Student: This site on the DUF1579 domain-containing protein from Hyphomonas sets an acidic loop and strand beside a patch of oily side chains. How does a nanobody satisfy both?

The target sequence: MITRLLGTYTGTGTWFEDSGRTCRYVISQTITRTPDGFRFAFHHTFENDDPEVDAVFDMVWSTGPLFLLKAGGTELGRGYVLDGFCHYTVELPGNLVEVSCLKTETGLKVWGSASRNKAGHAIAWTETLTG

The starting nanobody: QVQLVESGGGLVQAGGSLRLSCAASGFTLRLGNMAWYRQAPGKEREWVAAITAVGKSIKYADSVKGRFTISRDNAKNTVYLQMNSLKPEDTAVYYCYVFLFGRYWGQGTQVTVSA

Co-folded model of the target and the binder:
């Protein structure tokens, strides 16, 4: 299941705010096997000179294709992997994040959203990665 | 509920120093990409200092390099901005910013630098 998604990827994405603002960004990303699941790591650089961001998440298998999503040991969400497709949600206070990732012939196609919260705008994104 | 609360702003004479603090609740700041932004009257909000979540890479805007220092204390779940050699053009509302899947903003703290 996860084997098709493993790899090192580079590419670009675009985020869209409900305000109408958009921004392109450059991505480097890895998906690697761990003893109890897989690790998702990325680094983004933005064309609008916004500060760069990075992250590492550990997905830990629970039942069949299902996993828990953790960052720094803290459980933040859950998801599943089926046949080169991964979907997960992250529940943050006042914010629901949904991400889909599909293995393509040349890499990955990713899309997601973070719903509105009291501190910010709703945002959606798409990403095209090669690897 | 994620909350970011800035403190430490105020009125200071040019050449002085202030230390801003941003305390987080509802999640662990260690997991987030952090930045300080500021917005002067009539201007767009701009970032001045940032630190990434994993790589701990630190970056400053040219206008504040050598004068401002971002740091964080994971035990206190707090990020700081040390501002030295303050100038009247540093006058602004300063906002704490966190990126963790989404974007989170504090309410802001006023910094006023008098000549």

Tutor: We can follow it through mutations to the binder. Every structure and change in binding here is computed, not measured. Numbering runs sequentially along each chain, with no antibody scheme.

Student: The first trial makes Ala50 to Ile and Thr52 to Lys in CDR2. Ala50 rests on target Pro51, while Thr52 touches target Glu52 and hydrogen-bonds to Asp54. Is affinity enhanced?

Tutor: No, it is predicted to be greatly diminished. Ile50 still meets the proline and Lys52 forms salt bridges with both acids, but binder residues 53 to 55 lose their backbone hydrogen bonds to target Asp54. Either larger side chain may displace the loop.

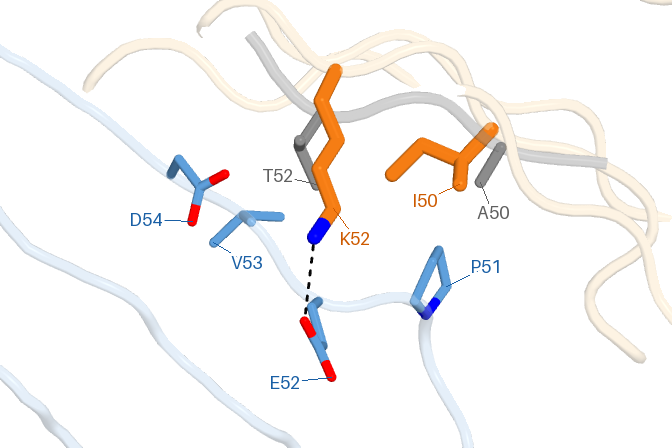
Ala50 to Ile and Thr52 to Lys beside target Pro51 through Asp54, with old side chains gray, new ones orange and target residues blue. These views use one predicted model apiece and draw its polar contacts as dashes; the description keeps to bonds found in a majority of the models.

Student: Take Ser57 to Gly with Arg103 to Leu. Ser57 hydrogen-bonds to target Glu52, and Arg103, in CDR3, touches target Trp15 and pairs with Glu17, near Arg21. Is this variant worse?

Tutor: Yes, far worse in the prediction. The pose shifts, Gly57 has no stable contact, and Leu103 meets target Asn95, Asn117 and Lys118. Binder Thr52 also lets go of target Asp54. Neither mutation can be blamed alone.

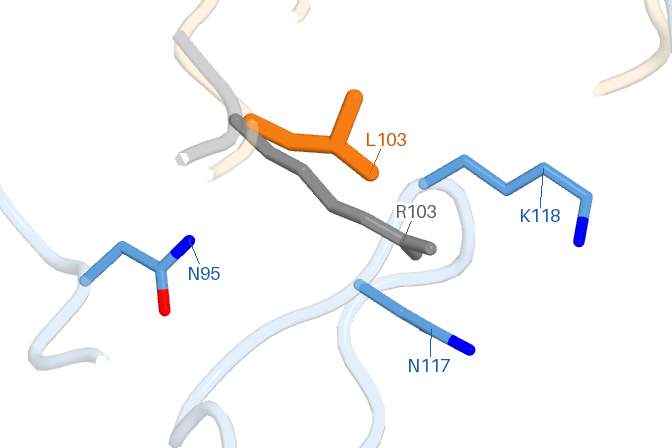
Arg103 to Leu near target Asn95, Asn117 and Lys118, with the old binder overlaid on the new pose.

Student: Thr28, in CDR1, has no lasting target contact. What's the likely effect of Thr28 to Ile?

Tutor: Likely a gain in binding, making this the best design so far. Ile28 only grazes target Pro93, but binder Phe27 now reaches target Leu76, and binder Phe101 reaches Leu92. The benefit may come indirectly, through better seating of the loops.

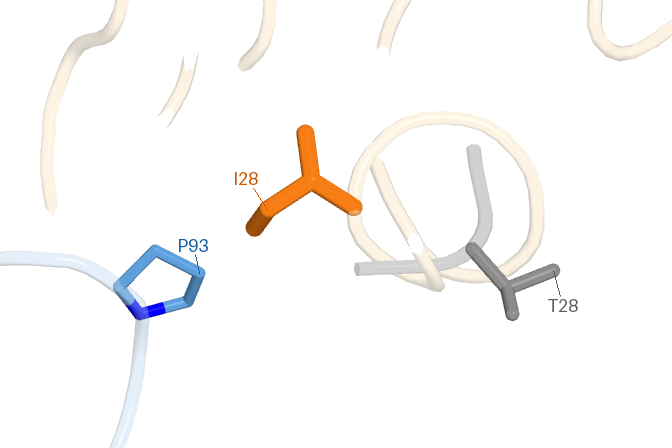
Thr28 to Ile beside target Pro93.

Student: The backbone of Gly55 hydrogen-bonds to target Asp54. Is Gly55 to Glu good or bad for binding?

Tutor: Neither, by the prediction, so Gly55 stays. The bond survives, presumably because it needs no particular side chain.

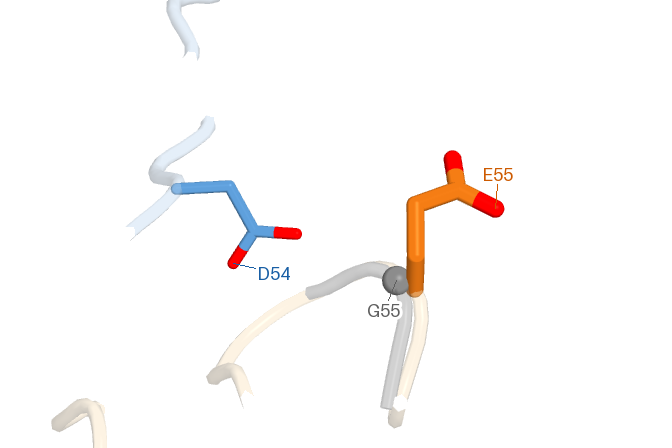
Gly55 to Glu beside target Asp54.

Student: In CDR3, Phe101 lies against target Phe57, Val90, Leu92, Val97 and Trp125, and Tyr104 hydrogen-bonds to the backbone of target Pro93. Would you keep Phe101 to Leu with Tyr104 to Ser?

Tutor: Predicted binding hardly shifts, so the pair isn't carried forward. Leu101 settles against target Phe42, Phe57, Tyr88 and Val97, and Ser104 retains the hydrogen bond. This patch seems to accept a nonaromatic hydrophobic residue too.

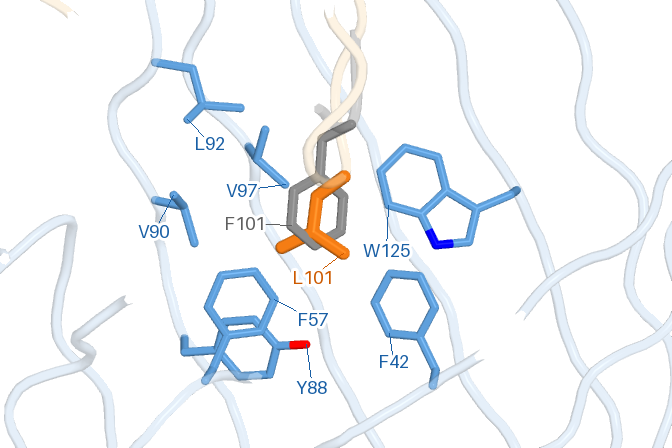
Phe101 to Leu among target Phe42, Phe57, Tyr88, Val90, Leu92, Val97 and Trp125.

Student: Asn33, in CDR1, touches target Val53 and hydrogen-bonds to the backbone of Asp54. Would Asn33 to Leu make a stronger or weaker candidate?

Tutor: Much weaker, the model suggests. Leu33 contacts target Pro51 and Val53, but its side chain cannot hydrogen-bond, and binder Thr52 loses its bond to Asp54 as well. The strand's exposed backbone probably needs a polar partner.

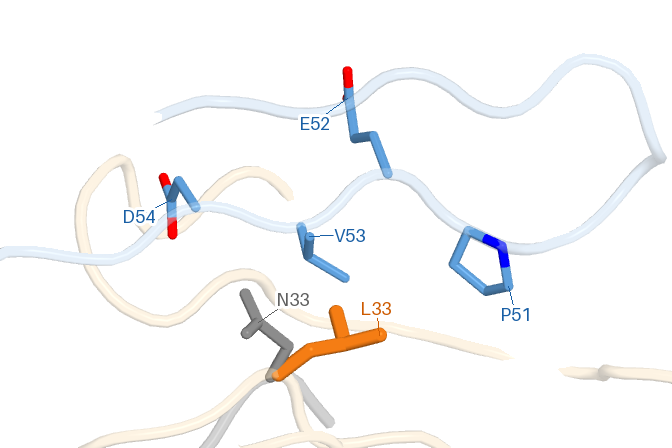
Asn33 to Leu beside target Pro51 through Asp54.

Student: Ala35 just brushes target Pro51. Does Ala35 to Gly enhance affinity?

Tutor: No, predicted affinity is diminished. Gly35 loses that touch, although binder Tyr37 gains a hydrogen bond to target Asp50. Removing the methyl group may leave a gap or loosen the binder's strand.

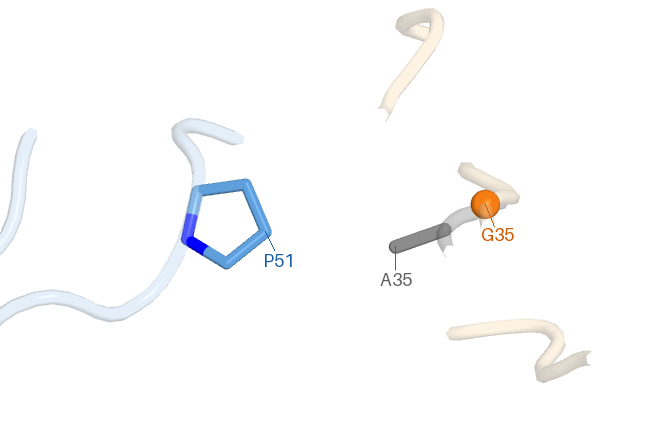
Ala35 to Gly beside target Pro51.

Student: Gly102 is in faint contact with target Asn95, and Arg103 now forms salt bridges with target Glu17 and Asp50. Is Gly102 to Val with Arg103 to Pro worse than the best design so far?

Tutor: No, it is predicted to be better, and both are carried forward. Val102 rests on target Asn95, Pro103 skims Ile123, and binder Tyr104 settles onto target Pro93. A stiffer CDR3 may outweigh the lost salt bridges, though the credit can't be divided.

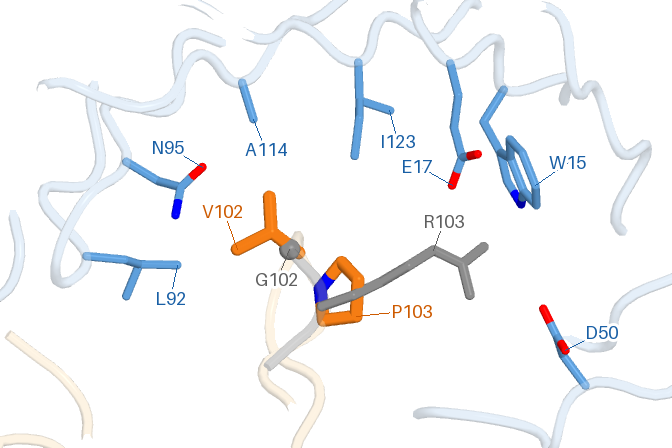
Gly102 to Val and Arg103 to Pro, with target Glu17, Asp50, Asn95 and Ile123 among the residues shown.

Student: With Val102 against target Asn95, what's the likely effect of Val102 to Thr?

Tutor: Likely no real change, so valine stays. Thr102 hydrogen-bonds to target Asn95 and touches Ala114, while binder Tyr104 loses its own bond to Asn95. A similar shape and a traded bond may explain the tie.

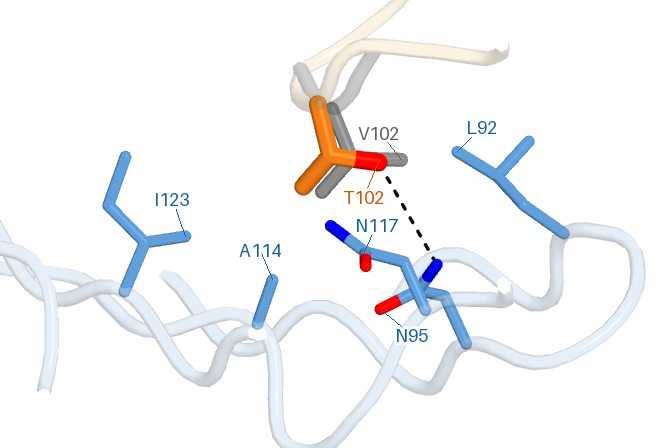
Val102 to Thr near target Asn95 and Ala114.

Student: Gly55 still holds target Asp54 through its backbone. Good or bad: Gly55 to Lys?

Tutor: Good, in the prediction, and it becomes the best design so far. Lys55 keeps that bond without forming a salt bridge. Binder Phe27 regains target Leu76, lost with the CDR3 pair, and reaches Leu92, while binder Arg30 bonds to target Thr74. Those contacts also appeared with Thr102, so they don't explain the gain.

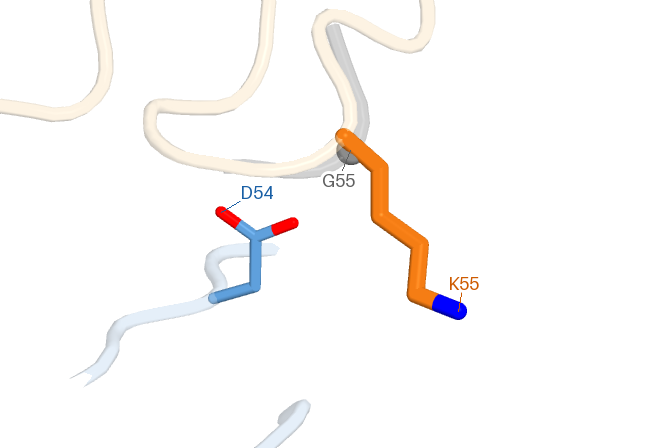
Gly55 to Lys beside target Asp54.

Student: Lys55 makes that backbone bond, and Leu100 touches target Leu92. Would you keep or drop Lys55 to Thr with Leu100 to Phe?

Tutor: Either way, computed binding is about the same, so Lys55 and Leu100 remain. Thr55 adds a side-chain hydrogen bond to target Asp54, and Phe100 spreads over target Phe57, Leu76 and Leu92. Both may be neutral, or their effects may cancel.

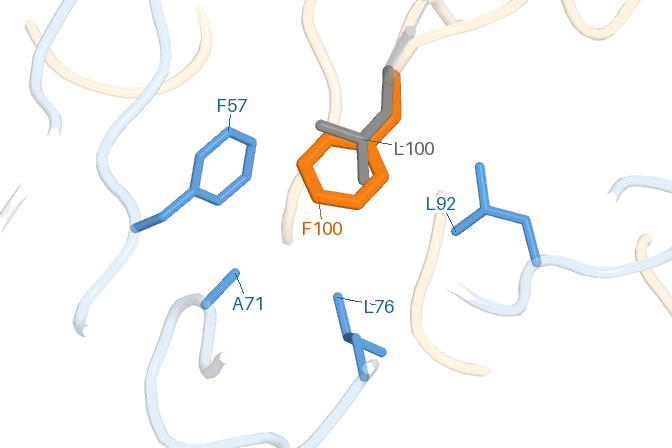
Leu100 to Phe near target Phe57, Ala71, Leu76 and Leu92.

Student: Leu31 sits against target Ala71. Is Leu31 to Ile a stronger or weaker candidate?

Tutor: Neither; the model finds it equivalent, and leucine stays. Ile31 makes the same contact, so either branched hydrocarbon seems to serve.

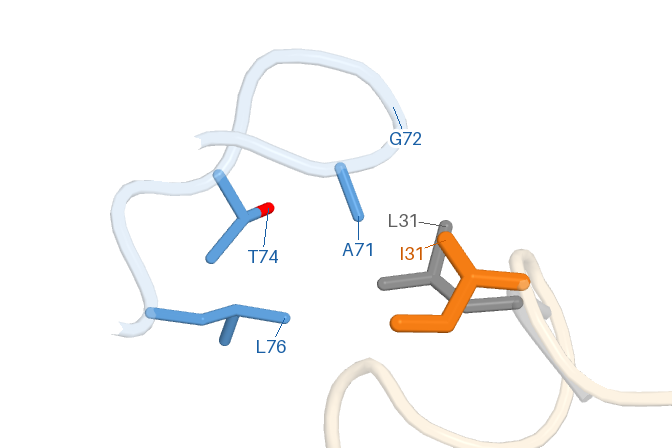
Leu31 to Ile near target Ala71, Gly72, Thr74 and Leu76.

Student: Phe27 covers target Leu76, Leu92 and Pro93. Does Phe27 to Glu enhance affinity?

Tutor: No, predicted affinity is comparable, and Phe27 is retained. Glu27 touches target Thr74 instead, while binder Phe101 picks up target Tyr88. The ring's contacts apparently contribute little.

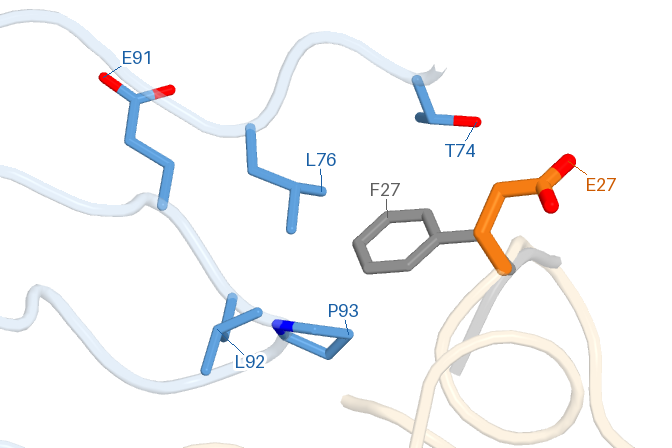
Phe27 to Glu near target Thr74, Leu76, Leu92 and Pro93.

Student: Thr52 touches target Glu52 and bonds to Asp54. Val54 lies along target Asp54, Ala55 and Val56, with a backbone bond to that aspartate. Is Thr52 to Tyr with Val54 to Asp worse?

Tutor: Yes, it is predicted to be far worse. No reliable pose emerges, so bulk at 52 and charge at 54 are only suspects.

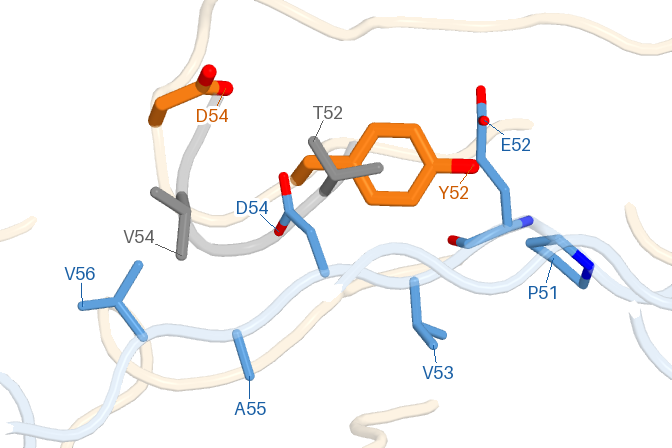
Thr52 to Tyr and Val54 to Asp by target Pro51 through Val56, with the variant overlaid on the earlier pose.

Student: What's the likely effect of Val54 to Asp alone, at that same strand?

Tutor: Likely a large loss. The new aspartate has no stable contact, binder Asn33 loses target Asp54, and binder Trp47 loses target Asp49 and Pro51. Lost hydrophobic contact and repulsion from target Asp54 are plausible causes. This mutation is damaging enough by itself, leaving the effect of Tyr52 unknown.

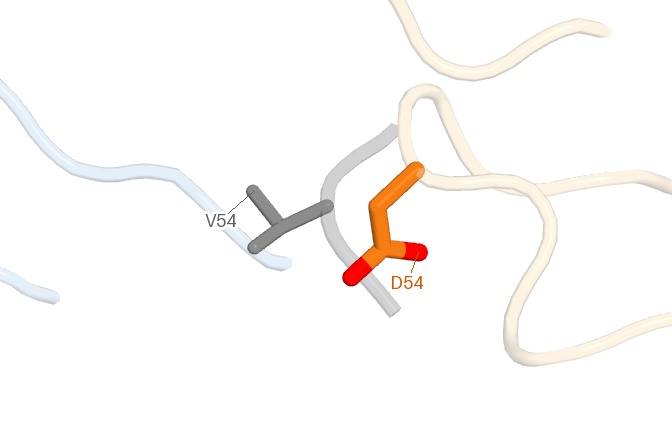
Val54 to Asp, with the old binder overlaid on the new pose and no target residue near enough to draw.

Student: Which design comes out best overall?

Tutor: The one carrying Thr28 to Ile, Gly55 to Lys, Gly102 to Val and Arg103 to Pro. It is predicted to bind far better than the start, with a confidently modelled interface.

Its sequence: QVQLVESGGGLVQAGGSLRLSCAASGFILRLGNMAWYRQAPGKEREWVAAITAVKKSIKYADSVKGRFTISRDNAKNTVYLQMNSLKPEDTAVYYCYVFLFVPYWGQGTQVTVSA

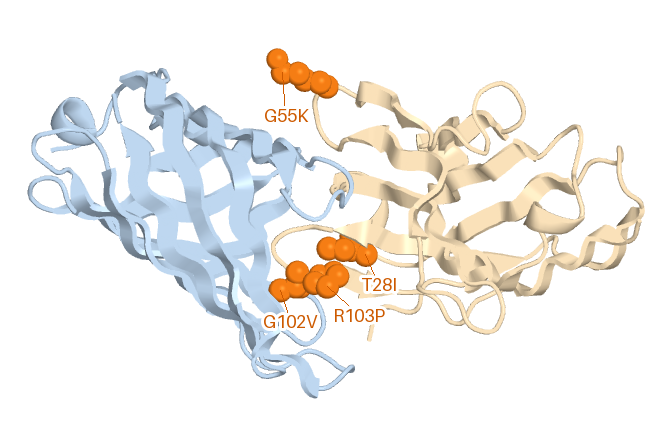
The final complex, with the target pale blue, the binder pale orange and the mutated side chains as orange spheres.

Student: What does this target want from a binder?

Tutor: The predictions favor holding target Asp54 with the binder's polar Asn33, small Thr52 and the backbone of residues 53 to 55. They favor hydrophobic Val54 along that strand, and Ala35 and Trp47 by target Pro51. Binder position 101 suits a hydrophobic side chain facing target Phe57 and Val97. Ile28, Lys55 and the Val102 and Pro103 pair help, while positions 27 and 31 tolerate the changes tried.

They disfavor an acid at binder position 54, leucine at 33, glycine at 35, enlarging 50 and 52 together, and Gly57 combined with Leu103. Added salt bridges do not appear to repay losing the hydrogen bonds around target Asp54.